# Designing a minibinder for a phage tropism determinant domain

The target is a major tropism determinant N-terminal domain-containing protein from an uncultured Caudovirales phage. The sequence used here may be a single domain of it.

Target sequence: MSYNIEQANSGFLSLTAAGLAVGTNTGTFKTANTLAFTNNGIFKSKAATDNLTFSSGHTALAASQACLFGIWISAAGSIATTQGPIQAAGDPCPVPAAIANYTLVGLIKVTTSSSGAFTPGTTGLGASGVTAAYSDCMDMPGSAQ

The binder is a minibinder of 67 residues.

Starting design: SIIERIMEQLIEQAPTLDPELLEQAARRLIRIMEAQNEDSDERIRNLLRKLAEKNPGFEDFYHRFDH

Computed backbone of the complex, before any changes:
Amino acid sequence: MSYNIEQANSGFLSLTAAGLAVGTNTGTFKTANTLAFTNNGIFKSKAATDNLTFSSGHTALAASQACLFGIWISAAGSIATTQGPIQAAGDPCPVPAAIANYTLVGLIKVTTSSSGAFTPGTTGLGASGVTAAYSDCMDMPGSAQ
Amino acid sequence: SIIERIMEQLIEQAPTLDPELLEQAARRLIRIMEAQNEDSDERIRNLLRKLAEKNPGFEDFYHRFDH
Repeated sequence: MSYNIEQANSGFLSLTAAGLAVGTNTGTFKTANTLAFTNNGIFKSKAATDNLTFSSGHTALAASQACLFGIWISAAGSIATTQGPIQAAGDPCPVPAAIANYTLVGLIKVTTSSSGAFTPGTTGLGASGVTAAYSDCMDMPGSAQ
Repeated sequence: SIIERIMEQLIEQAPTLDPELLEQAARRLIRIMEAQNEDSDERIRNLLRKLAEKNPGFEDFYHRFDH
């Protein structure tokens, strides 16, 4: 099973690697590259953008926890995030739910240490006790991470 | 098909894209076509030729792809 095949059949496809990375402002992430994508089969592009924020309403991670965040883009170029179920650090993290009519940009996996915590949108992705792993849609596995 | 619609959109937008971005998009689309068994040498070469016609900087990729 591959996310690329399902997205191509739906017409919501990322065509280039966004270069997901830590953002300049605390609590943000960025796309380091121009993203070319389709929305319902219509070509769109989004310039590299820093200081992207997590959507509201996500659950904070306590110590020794992990989850995936899905990074999604609308037809208008607006970025939104979804959060997968929180797991114990070291356990596989299920993929987050999709956003209707958005195209998947990639995933951010956040893991907290025994002394760490992570509040989405507030805690820096490079903060002490926080580890972030970035996966662009072109590099994504076909199963849970 | 959705893939043909995306191909047509990419060809239409080709003059406005940096050649490197166009290369990434073309590679991605070809890999998707192959995964869905919708590829053929003729379809791929026709796509690459049309992209090179619309974006002269893409012509180097077209020649490298055959190697």

The site on the target combines a helix running from N4 to S10, strand residues such as T38 and F43, and loop residues including L13 to A17 and M138. The binder faces it with two helices.

None of these binders has been made or tested, so every structure and outcome is a prediction. Each design swaps residues in the working design, meaning the best binder so far, and is compared with it.

## Q to S at position 24

Q: Does Q to S at position 24 make the binder hold the target more tightly or more loosely?

A: More loosely, by prediction. In the binder's second helix, Q24 rests against target T16 and hydrogen-bonds to the backbone of A17. Serine may be too short to reach, but the modelled placement of this design is too uncertain to show its contacts. The starting design remains the working design.

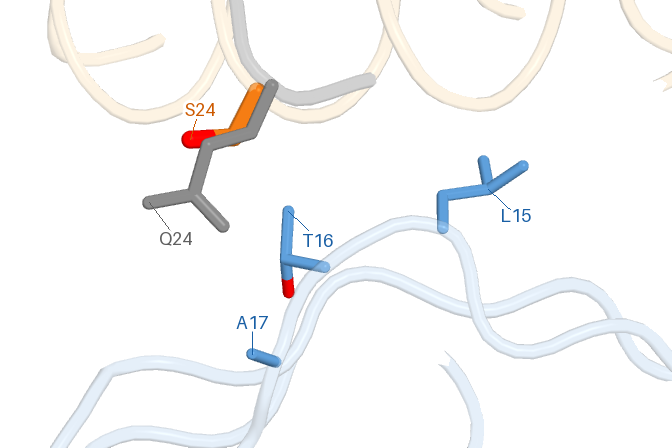
Q to S at position 24 near target L15, T16 and A17, with the old side chain gray, the new one orange and target residues blue. Each close-up shows one of several predicted models, with close polar atoms joined by dashes; only those that persist from model to model count as bonds in the text.

## Q to E at position 24

Q: Would Q to E at position 24 tighten or loosen the grip?

A: Neither, according to the prediction. Glutamate has the same reach as glutamine, and it keeps the contact with target T16 and the backbone hydrogen bond to A17 while also meeting M138. Length seems to matter more here than charge. The swap is set aside.

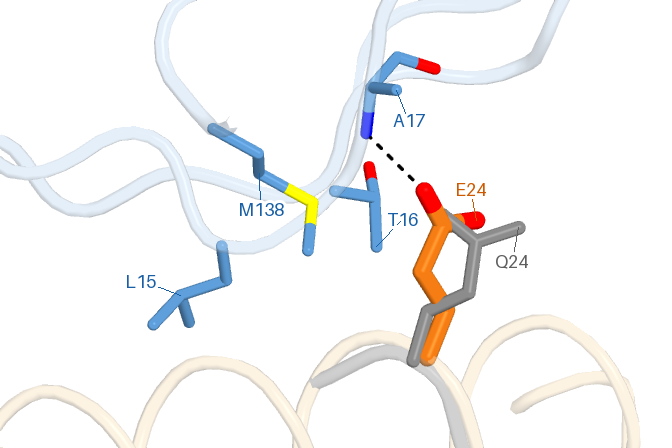
Q to E at position 24, beside target T16, A17 and M138.

## Q to R at position 13 and R to L at position 28

Q: Would Q to R at position 13, together with R to L at position 28, improve the binder?

A: No, it is predicted to be a lateral change. Binder R13 lies against target F43, as Q13 does. L28 gives up arginine's hydrogen bonds to target N4 and the S14 backbone, but keeps L15 and M138 and nestles against N4 and L13. Binder I3 also meets target A8. Nonpolar contact may offset the lost bonds, though the swaps cannot be judged separately. Neither is kept.

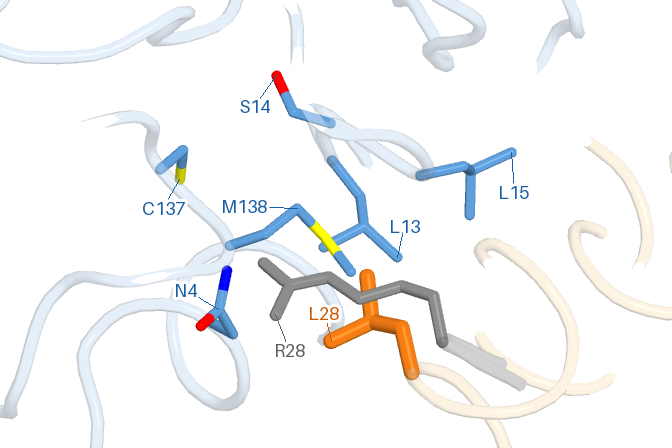
R to L at position 28, among target N4, L13, S14, L15 and M138.

## L to V at position 21

Q: How does L to V at position 21 affect binding?

A: The predicted impact is negligible. Binder L21, in the second helix, touches target T16 and T34, while the shorter valine reaches only T34. That suggests its contact with T16 contributes little. The working design keeps leucine.

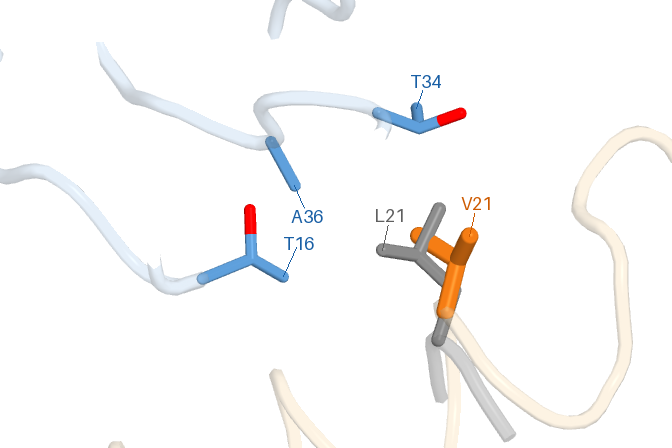
L to V at position 21, near target T16, T34 and A36.

## I to M at position 2

Q: Would I to M at position 2 make the binder better?

A: Yes, the prediction is a large gain. At the start of the first helix, binder I2 touches only target G11. Methionine extends along N9, S10 and G11, and binder I6 now meets target L13. A long, flexible side chain probably follows the end of the target's helix better than branched isoleucine can. This becomes the working design.

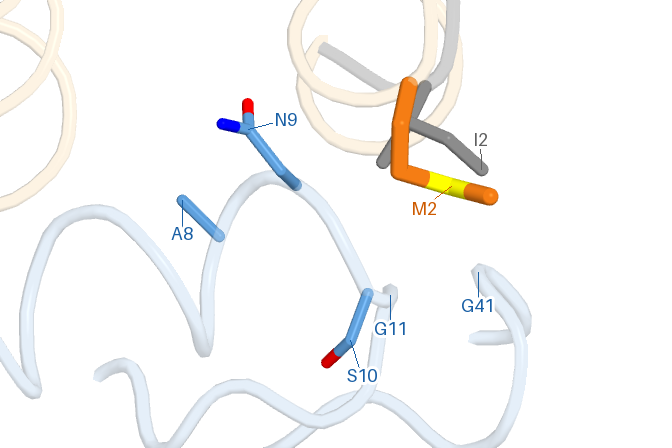
I to M at position 2, alongside target N9, S10 and G11.

## L to M at position 21

Q: With L to M at position 21, is binding tighter or looser?

A: It is predicted to be about the same. Methionine touches target T16 and T34 just as leucine does, and binder I3 picks up target A8. This position appears to accept nonpolar side chains of varied shape. The swap is not carried forward.

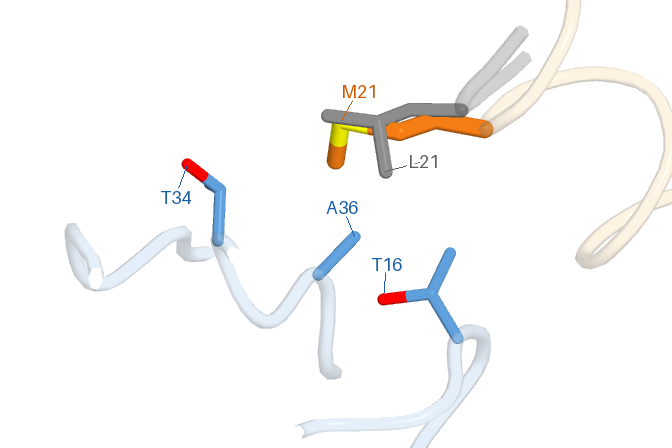
L to M at position 21, near target T16, T34 and A36.

## M to N at position 2 and I to A at position 6

Q: What would M to N at position 2 and I to A at position 6 do to the grip?

A: They are predicted to loosen it greatly. In the working design, M2 covers target N9 to G11, and I6 sits against L13 and T38. The new design has no reliable modelled placement, so its contacts are unknown. Both swaps remove nonpolar bulk from the first helix, a plausible cause, but neither can be blamed alone. Both are dropped.

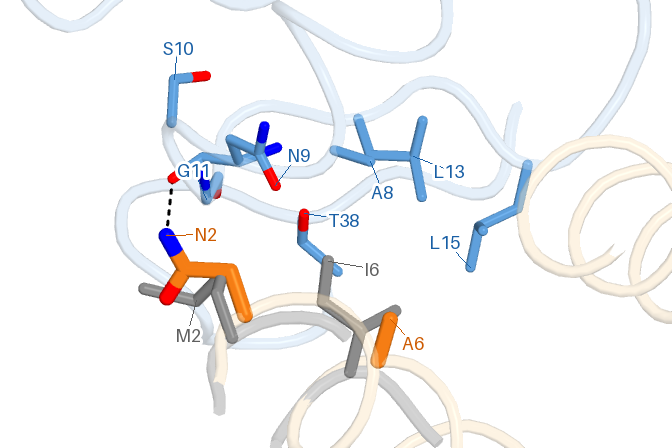
M to N at position 2 and I to A at position 6, near target N9, S10, G11, L13 and T38.

## L to F at position 10

Q: Is L to F at position 10 an improvement?

A: No, it is a predicted setback. Binder L10 only grazes target F43 in the working design, and phenylalanine makes fuller contact. However, binder M2 loses target S10. The larger ring may shift the first helix, costing more than it gains. Leucine stays.

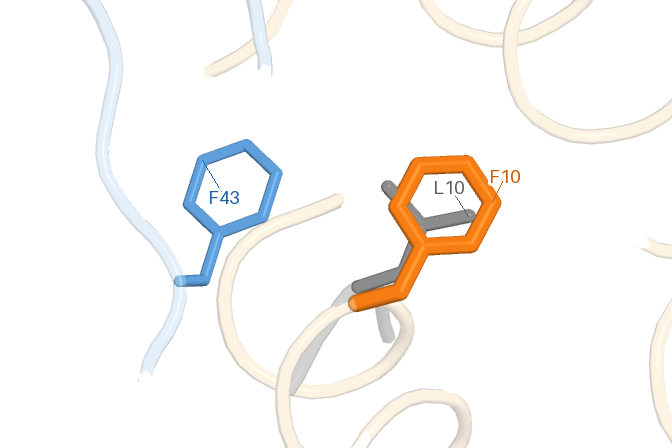
L to F at position 10, facing target F43.

## A to W at position 35

Q: What is the impact of A to W at position 35?

A: Negligible, the prediction suggests. Late in the second helix, binder A35 touches target I5, and tryptophan adds N4. There seems to be room for a large ring here but little reward for it. Alanine stays.

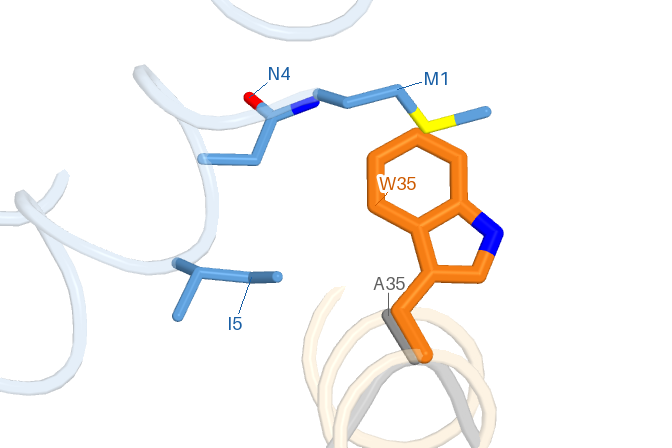
A to W at position 35, next to target M1, N4 and I5.

## Q to E at position 36

Q: Does Q to E at position 36 make a better binder?

A: Probably, yes: predicted binding improves. Binder Q36 leans on target I5 and hydrogen-bonds to N9, whereas glutamate loses that bond and just brushes I5. Elsewhere, binder I3 and I6 gain target A8, and M2 loses S10. The local contacts do not explain the gain, though the first helix may be settling differently. This becomes the working design.

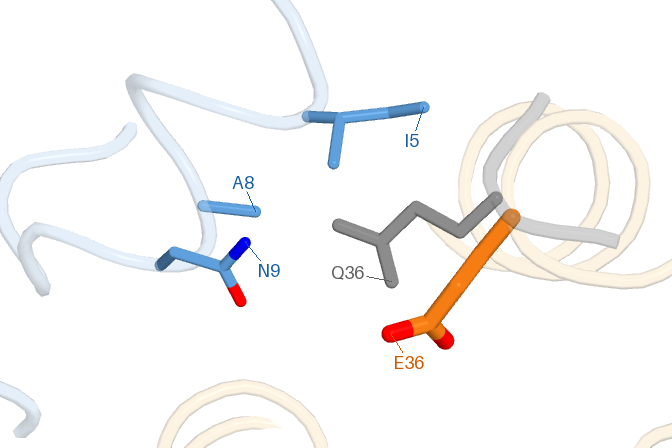
Q to E at position 36, near target I5, A8 and N9.

## I to M at position 3 and Q to E at position 24

Q: Do I to M at position 3 and Q to E at position 24 give tighter or looser binding?

A: Tighter, by prediction. Binder M3 touches target A8 more lightly than I3 does. E24 keeps target T16 and the backbone hydrogen bond to A17, but loses glutamine's other contacts with A17 and M138. Binder L10 now sits firmly against target F43, which may help. E24 alone is neutral in the starting design, but that does not settle which swap matters here. Both enter the working design.

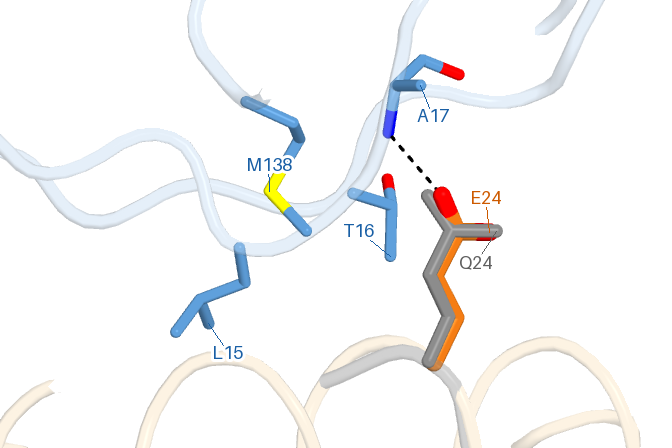
Q to E at position 24, with target L15, T16, A17 and M138.

## I to L at position 32

Q: Would I to L at position 32 tighten or loosen the hold?

A: It is expected to loosen it. Binder I32 fits among target N4, I5, A8 and L13, while leucine keeps only N4 and L13. Hydrogen bonds also disappear between binder R5 and the target's N40 backbone, and between binder R28 and target N4. The two side chains are the same size, so branching probably decides the fit. Isoleucine stays.

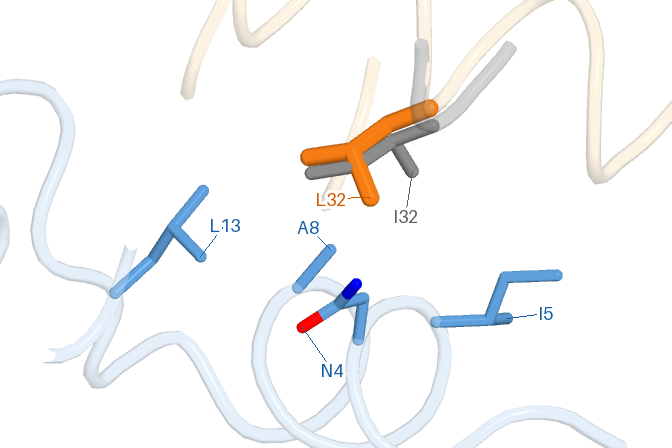
I to L at position 32, among target N4, I5, A8 and L13.

## M to L at position 3

Q: Would M to L at position 3 improve on the working design?

A: No, the computed result is a lateral change. Both side chains only skim target A8, so there is probably little for the swap to alter. Methionine stays.

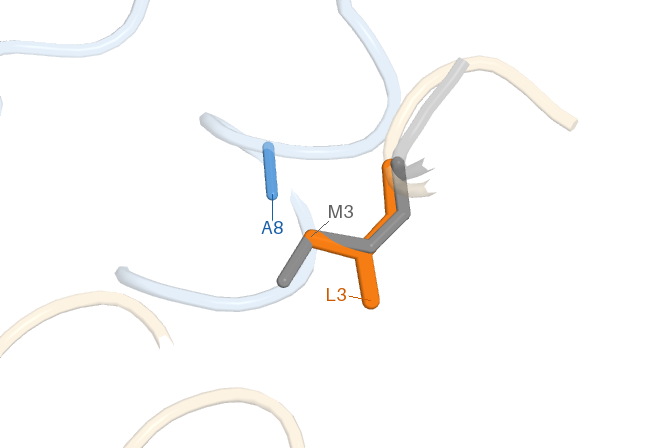
M to L at position 3, near target A8.

## A to R at position 35

Q: How would you describe the effect of A to R at position 35?

A: Negative, going by the prediction. Binder A35 sits against target I5, while arginine makes only glancing contact with S2, N4 and I5. Since tryptophan is tolerated in an earlier design, size alone is an unlikely cause. A positive charge may be poorly suited to this spot beside nonpolar I5. The swap is dropped.

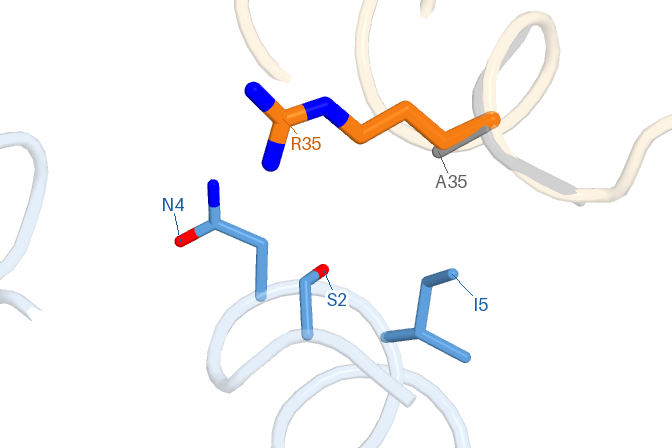
A to R at position 35, near target S2, N4 and I5.

## Q to K at position 13

Q: Would Q to K at position 13 make the binder better?

A: Probably not, as predicted binding is far worse. Lysine still lies against target F43, but binder I6 loses target L13 and binder R28 loses its hydrogen bond to Q7. These distant changes hint at a shifted binder without explaining so large a drop. Charge alone is a doubtful cause, because an earlier paired swap with arginine here is neutral. Glutamine stays.

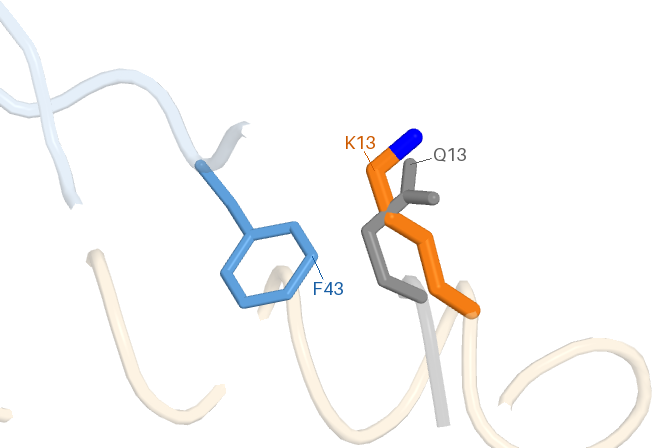
Q to K at position 13, facing target F43.

## R to Y at position 28

Q: Does R to Y at position 28 bind the target more tightly or more loosely?

A: More loosely, the prediction says. Binder R28 hydrogen-bonds to target N4, Q7 and the S14 backbone, and lies against L15 and M138. Tyrosine keeps the N4 bond and contacts N4, L13, L15 and M138, but loses the other bonds. Binder M3 gains firmer contact with target A8, while binder R5 loses its bond to the N40 backbone. Leucine, in a paired swap, gives up hydrogen bonds here without a net cost, so the rigid ring may be part of the problem. Arginine stays.

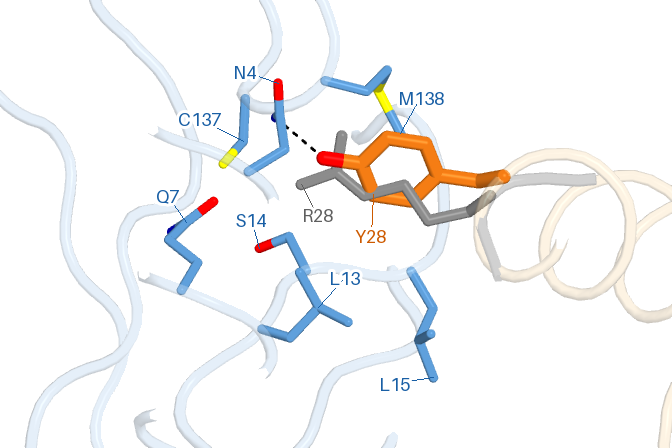
R to Y at position 28, among target N4, Q7, L13, S14, L15 and M138.

## The final design

The best design overall carries I to M at positions 2 and 3, Q to E at position 24, and Q to E at position 36. It is predicted to bind far better than the starting design, and its interface is modelled with confidence.

Final sequence: SMMERIMEQLIEQAPTLDPELLEEAARRLIRIMEAENEDSDERIRNLLRKLAEKNPGFEDFYHRFDH

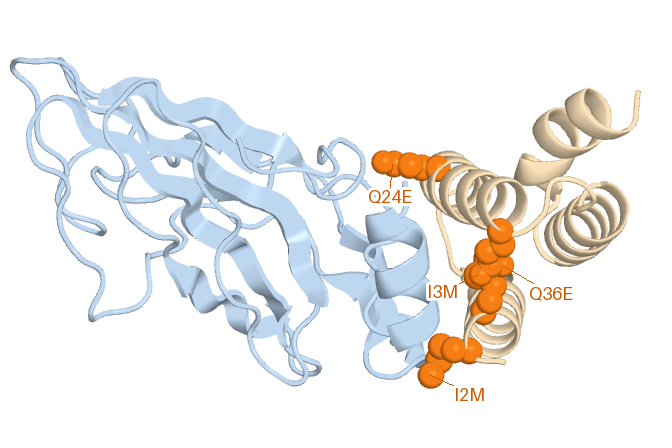
The whole final complex, with the target pale blue, the binder pale orange and side chains that differ from the start as orange spheres.

## What this target wants from a binder

On the binder's first helix, the predictions favor long, flexible methionine at position 2, along target N9 to G11, with I6 against A8, L13 and T38. Binder Q9, L10, Q13 and the loop residue L17 gather around target F43. Q9 and R5 also hydrogen-bond to the target's backbone, though neither is varied here.

On the second helix, they favor the branched shape of isoleucine at position 32, and glutamine or glutamate at 24 to reach the target's A17 backbone. Arginine at 28 combines hydrogen bonds with contact along target L15 and M138, though leucine may also serve. Glutamate is preferred to glutamine at 36, for unclear reasons. Positions 3, 21 and 35 accept more than one nonpolar side chain.

The predictions argue against shrinking positions 2 and 6 together, serine at 24, phenylalanine at 10, tyrosine at 28, leucine at 32, arginine at 35 and especially lysine at 13. Extra contact at one position is no guarantee of better predicted binding, so each swap is best judged across the whole interface.